The target is methionine synthase from Thermotogota, possibly a single domain of it: MSLSIQMRETIGNMHLRGVDSIDPFLFHRTDLTSELIALGFLPTSFHSTSSVTVFVSTLGIRIDEEIQRDFVEGRTLEGLLLDAWASEAIEAINDLFDAYIRENRSGTRRFSPGYGDVDIRKNHDILGYLTSEALTQGGCPLSHRISVNPSTGIMIPRKTTIAMIGWFS

The starting minibinder is: MDILRFLKRIFRSAGSGEGAEELREAFREGRKGMERKAYYIFTEAFKEAFKKAMDSQWEEVMEEEEEEEEEEE

A model of the two together, with the target as the first chain:
Amino acid sequence: MSLSIQMRETIGNMHLRGVDSIDPFLFHRTDLTSELIALGFLPTSFHSTSSVTVFVSTLGIRIDEEIQRDFVEGRTLEGLLLDAWASEAIEAINDLFDAYIRENRSGTRRFSPGYGDVDIRKNHDILGYLTSEALTQGGCPLSHRISVNPSTGIMIPRKTTIAMIGWFS
Amino acid sequence: MDILRFLKRIFRSAGSGEGAEELREAFREGRKGMERKAYYIFTEAFKEAFKKAMDSQWEEVMEEEEEEEEEEE
Repeated sequence: MSLSIQMRETIGNMHLRGVDSIDPFLFHRTDLTSELIALGFLPTSFHSTSSVTVFVSTLGIRIDEEIQRDFVEGRTLEGLLLDAWASEAIEAINDLFDAYIRENRSGTRRFSPGYGDVDIRKNHDILGYLTSEALTQGGCPLSHRISVNPSTGIMIPRKTTIAMIGWFS
Repeated sequence: MDILRFLKRIFRSAGSGEGAEELREAFREGRKGMERKAYYIFTEAFKEAFKKAMDSQWEEVMEEEEEEEEEEE
């Protein structure tokens, strides 16, 4: 074994706590690229695409609270492990969604604000764009689940992704 | 093997390991309910399928670690 029995027990408990603490949520919206260009959040490389899928995903706030409780109560190793677990979990959810919606379509890689020519503060604009469709579906505003600081682009819950995939023809 | 690499192994193959078909079915069922609007909202079924897939990956990775250690002896 490359891990001690005690360390295995620690990471096993972390996994159980992680799964018990997530409330996964994902909402997506797809529009023609021509309709989205004026909204000002697409990267320049997407201007040659035909349509764009925009999505937001989150693990919810309870996992954030569990991680913070570990740190506040002095369980630094446990907090670091749970934080790493949650980061891998949200990425796994994003990868699963990407694979599912992409199938055999020709498209870009996933793109998130804060990279390339799109400022991270565009997370706020994108959440607004998604929220308008969620309300049309008769749901509640996405701001009941996810908030974005308009000045910094920081999202709460912390294990939240906003991303886009552009499709060719 | 360090802890980060261990965690990446657990999550890397969520869509290809045991339980992966249950995850795909949960996506499919969620998509059917939202088909006209091309959007998706996770359900409790997805959360259960996700847990099952992650537990299966956990068991697989732990078995591989045990086999590697025995071979080194």

Every structure and every effect on binding described here is computed, not measured.

What happens with glutamate in place of the binder's Ala14, which just grazes the target's Leu96? The modelled interface is about the same, so the parent sequence, the best design so far, is kept. Glu14 finds no steady partner, which may explain why its charge matters little.

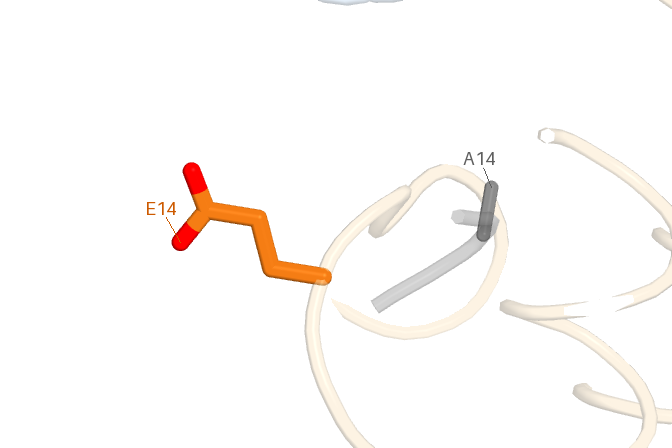
Glutamate (orange) in place of Ala14 (gray), with the old binder laid onto the new pose and no target residue (blue in other close-ups) near enough to draw. Only one of the repeated predictions is pictured each time, with dashes for its possible hydrogen bonds; only those that persist from model to model count as bonds in the text.

What about arginine in place of Lys37 and leucine in place of Ala38, on the binder's strand? Lys37 brushes the target's Glu133, and the backbone of Ala38 hydrogen-bonds to the target's His28. The modelled interface deteriorates, and both mutations are dropped. The variant cannot be placed reliably, leaving the cause unclear.

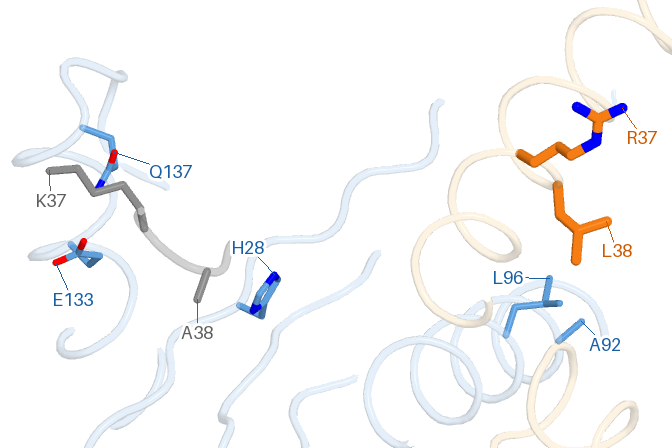
Arginine in place of Lys37 and leucine in place of Ala38, laid onto the parent's pose near target His28, Glu133 and Gln137.

In the binder's third helix, Glu69 lies against the target's Met1 and hydrogen-bonds to the backbone there and at Ser2. What does tyrosine in place of Glu69 do? It leaves the modelled interface roughly level, and the parent sequence stays. The pose is too uncertain to say what the ring touches.

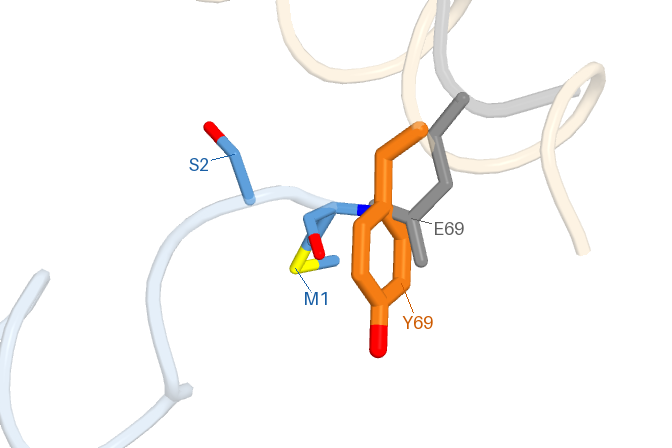
Tyrosine in place of Glu69, laid onto the parent's pose beside target Met1 and Ser2.

How does the binder fare with tyrosine in place of Ile3 and aspartate in place of Arg31? Ile3, in the first helix, touches the target's Met7 and Leu81, while Arg31, in the second, rests on the target's Tyr100. The modelled interface improves, and both mutations enter the parent sequence.

Tyr3 keeps the old partners, reaches the target's Ile11 and Met14, and hydrogen-bonds to the backbone of Leu81. Asp31 stays against Tyr100 and hydrogen-bonds to it and to the target's His28. A larger ring plausibly covers more hydrophobic surface, and a carboxylate suits hydrogen-bond donors, but this step cannot separate the two effects.

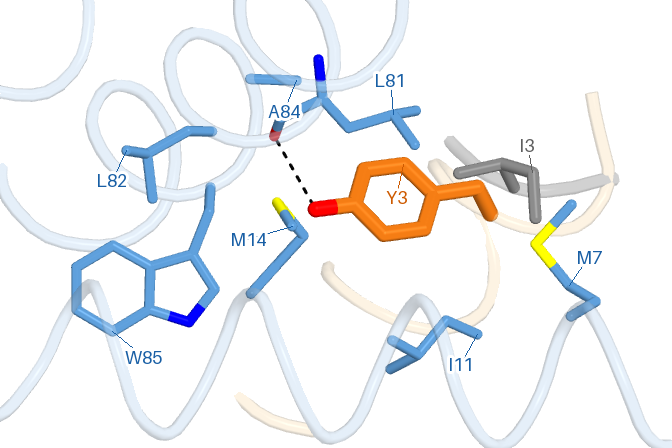
Tyrosine in place of Ile3, among target residues including Met7, Ile11, Met14 and Leu81.

The binder's Phe27 sits against the target's Leu96, Phe97 and Tyr100, and its Met62 against the target's Arg8. What follows from tryptophan in place of Phe27 and glutamate in place of Met62? The modelled interface deteriorates, and neither is kept. No dependable pose emerges. Tryptophan may be too bulky here, though the glutamate could equally be responsible.

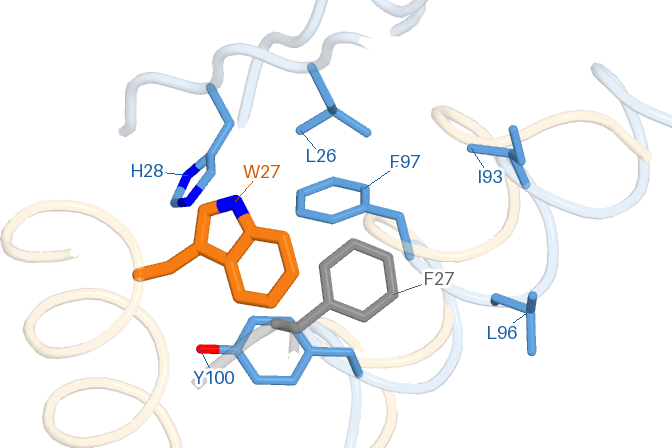
Tryptophan in place of Phe27, laid onto the parent's pose near target Leu96, Phe97 and Tyr100.

What if the binder has lysine in place of Arg28, which touches the target's Tyr100, and arginine in place of Phe46, which touches the target's Pro24 and Ile93? This step makes the modelled interface deteriorate and is discarded. With no trustworthy pose, one can only suspect that a charge suits this nonpolar patch poorly.

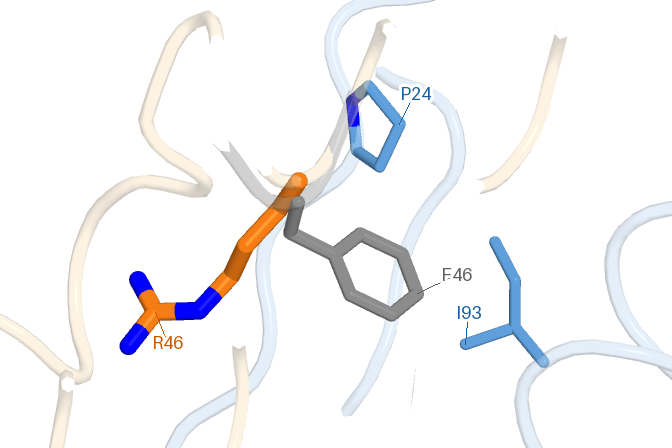
Arginine in place of Phe46, with target Pro24 and Ile93.

The binder's Leu7 nestles against the target's Ala84, Trp85 and Glu88, while Glu72 in the binder's tail has no steady partner. What comes of glutamate in place of Leu7 and arginine in place of Glu72? The modelled interface deteriorates, so the parent sequence stands. Glu7 retains only Trp85, and Arg72 touches the target's Met1 and hydrogen-bonds to its backbone. Losing hydrophobic packing and bringing an acid near Glu88 probably outweigh that gain.

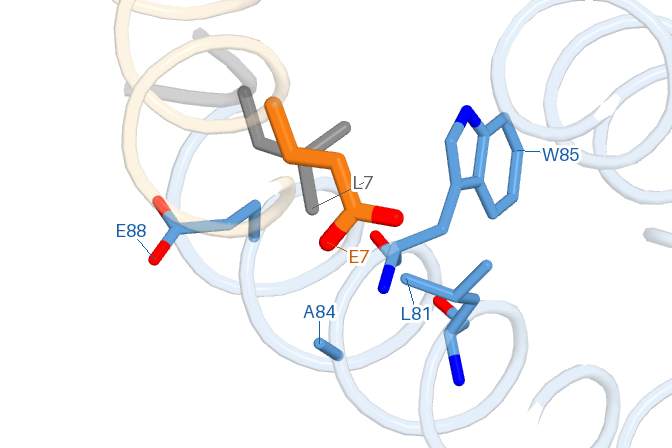
Glutamate in place of Leu7, with target Leu81, Ala84, Trp85 and Glu88.

Does glutamate in place of Asp2, a binder loop residue with no lasting target contact, make a difference? The modelled interface holds about steady, and the mutation is not kept. Although the binder's strand gains contacts, Glu2 carries the same charge as before and likewise stays free of the target.

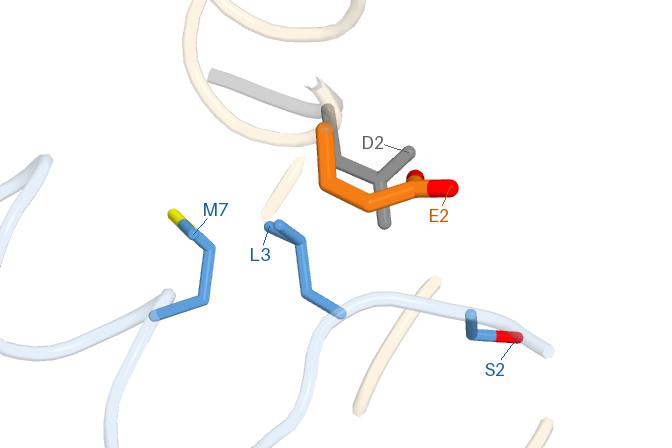
Glutamate in place of Asp2, with target Ser2, Leu3 and Met7.

The binder's Lys8 forms a salt bridge with the target's Glu88, and its Glu69 now only skims the target's Leu3. What is the effect of tyrosine in place of each? There is no clear change in the modelled interface, and neither is adopted. Tyr8 hardly reaches Glu88, while Tyr69 meets the target's Ser2. The salt bridge may be worth little, or its loss may be offset.

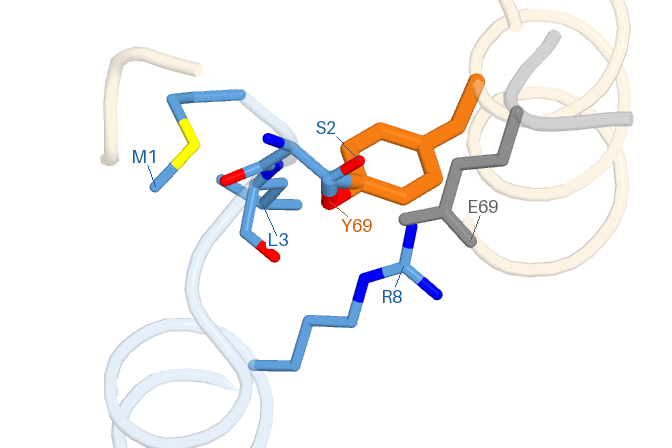
Tyrosine in place of Glu69, with target Met1, Ser2, Leu3 and Arg8.

And glutamate in place of the binder's Lys8, reversing the charge that pairs with the target's Glu88? The modelled interface is much as before, and the parent sequence keeps its lysine. The two acids now sit close together, while the binder's Ile41 gains a backbone hydrogen bond with the target's Leu26. Taken with the previous step, this suggests the salt bridge is dispensable.

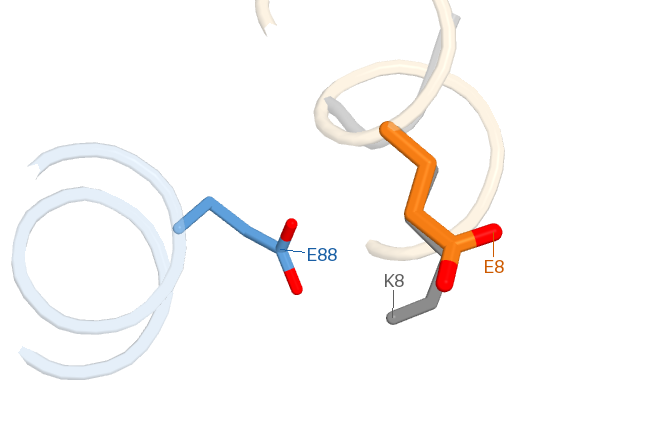
Glutamate in place of Lys8, beside target Glu88.

The binder's Ala14, in the first helix, now has no steady contact. What does methionine in place of Ala14 bring? The modelled interface improves greatly, and the mutation joins the parent sequence. Met14 only grazes the target's Leu96, so the contacts do not explain a gain this large. Since glutamate made no difference here earlier, nonpolar character may matter more than length alone.

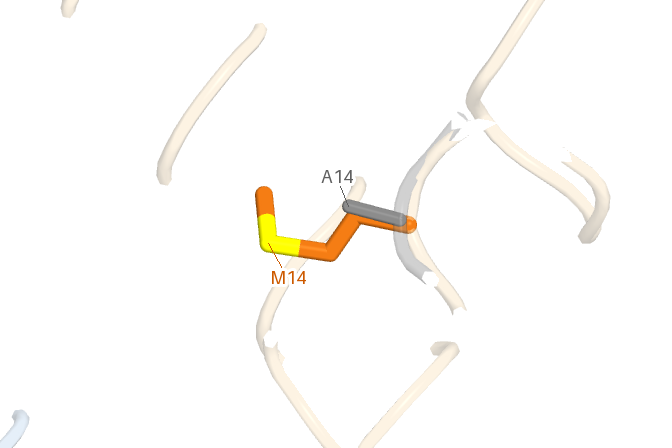
Methionine in place of Ala14, with no target residue near enough to draw.

In the same helix, Phe6 touches the target's Met7 and Ile11, and Phe11 its Trp85, Glu88, Ala89 and Ala92. How do isoleucine in place of Phe6 and leucine in place of Phe11 fare? The modelled interface deteriorates sharply, and both are rejected. The binder sits differently, with Ile6 brushing the target's Leu3 and Leu11 retaining only Glu88. Smaller hydrophobic side chains apparently cannot stand in for one or both rings.

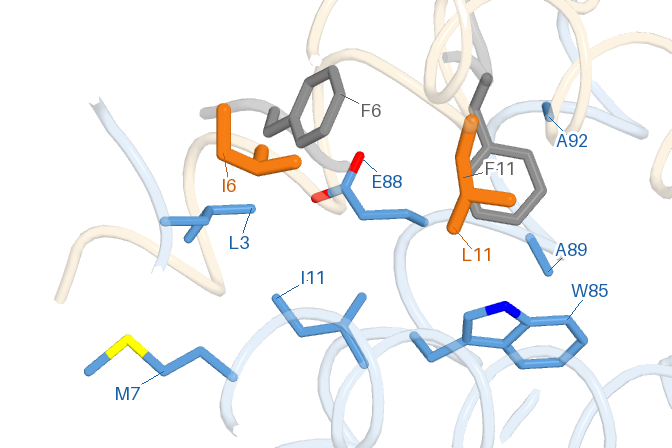
Isoleucine in place of Phe6 and leucine in place of Phe11, with target residues including Met7, Ile11, Trp85 and Glu88.

What of leucine in place of the binder's Phe27, the ring against the target's Leu96, Phe97 and Tyr100? Here the modelled interface deteriorates, so phenylalanine stays. Leu27 misses Phe97, and the binder shifts, losing some first-helix contacts while gaining others. The ring's reach probably helps seat it.

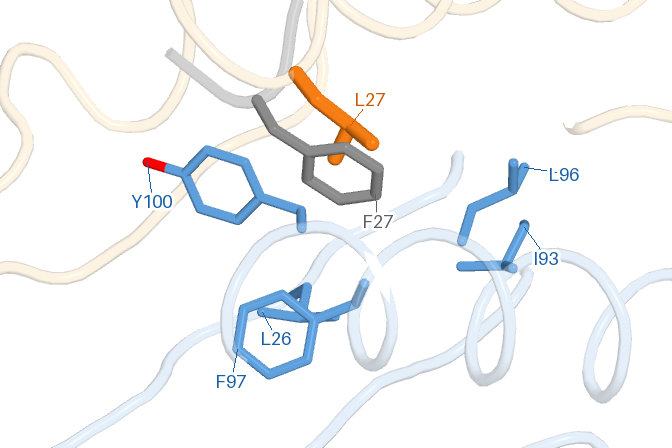
Leucine in place of Phe27, with target residues including Leu96, Phe97 and Tyr100.

Does isoleucine in place of Glu35, in a binder loop with no stable hold on the target at that position, matter? The modelled interface deteriorates severely, and the mutation is dropped. There is no reliable pose to explain why, though a branched, nonpolar side chain might disturb the loop's shape.

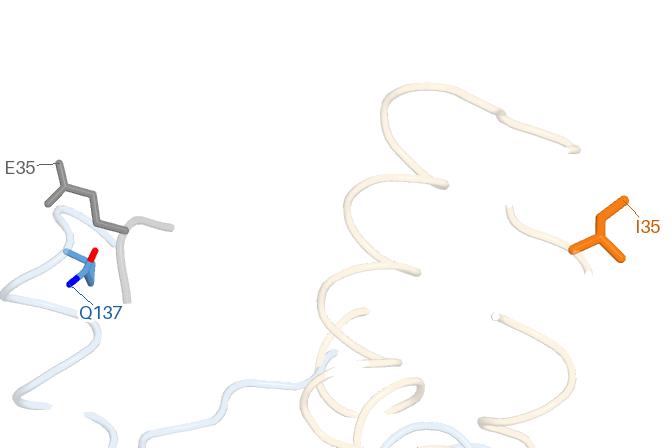
Isoleucine in place of Glu35, laid onto the parent's pose near target Gln137.

The binder's Leu4 leans on the target's Glu88. What results from alanine in place of Leu4? The modelled interface deteriorates, and leucine is retained. Ala4 has no steady partner and the pose slips, parting the binder's Tyr3 from the target's Thr10 and Met14. Leucine likely helps brace the first helix.

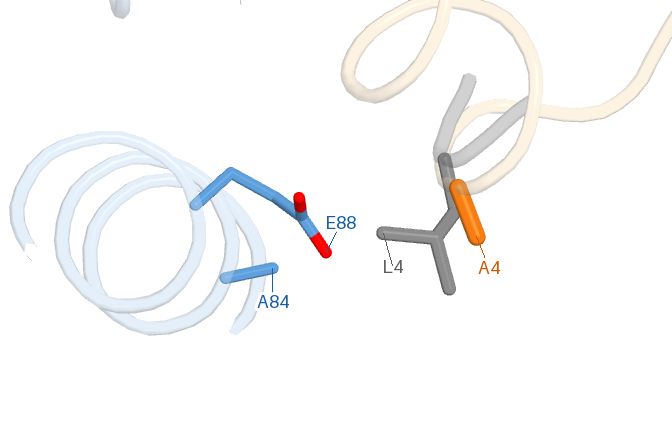
Alanine in place of Leu4, with target Ala84 and Glu88.

What happens with methionine in place of Leu23, which touches the target's Leu96 from the binder's second helix, and aspartate in place of Met34, a loop residue without a steady partner? The modelled interface improves, and both are carried forward. Met23 still meets Leu96 and Asp34 stays free, while the binder's Arg24 and Phe50 gain contacts with the target's Tyr100 and Trp85, respectively. Subtle repacking may be the reason, but neither mutation can be credited alone.

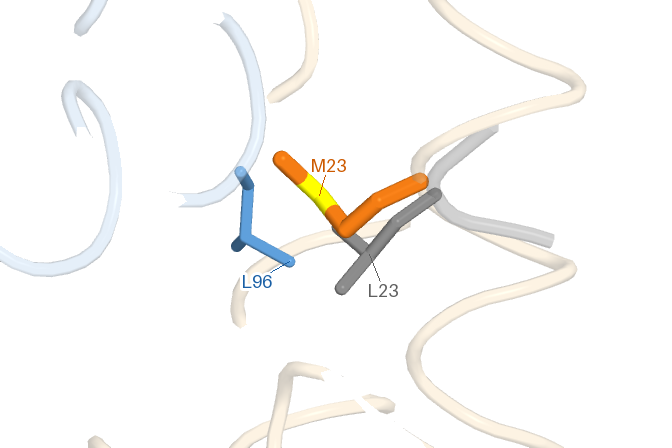
Methionine in place of Leu23, beside target Leu96.

The best design carries Tyr3, Met14, Met23, Asp31 and Asp34, and its confidently modelled interface is greatly improved over the start: MDYLRFLKRIFRSMGSGEGAEEMREAFREGDKGDERKAYYIFTEAFKEAFKKAMDSQWEEVMEEEEEEEEEEE

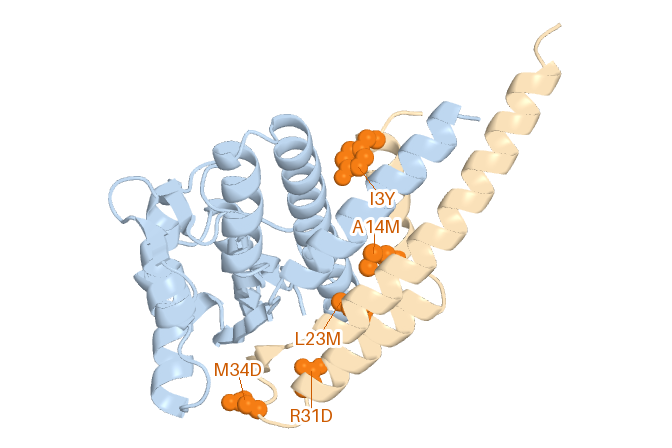
The final complex, with the target pale blue, the binder pale orange and the mutated side chains as orange spheres.

Against this target, the predictions favor broad hydrophobic and aromatic contact. On the binder's first helix, that means leucines at 4 and 7 and rings at 3, 6 and 11, around the target's Ile11, Leu81, Trp85 and Glu88, plus methionine at 14. On the second, they favor phenylalanine at 27 against the target's Leu96, Phe97 and Tyr100, flanked by methionine at 23 and a hydrogen-bonding aspartate at 31. The binder's Phe42, Phe46, Phe50, Met54 and Trp58 extend the nonpolar face. Of these preferences, only those at 4, 14 and 27 rest on single mutations.

The charge at binder position 8 appears to matter little. The predictions disfavor shrinking the packed side chains and putting isoleucine at loop position 35, and, judging from paired mutations, introducing charges at 7 or 46.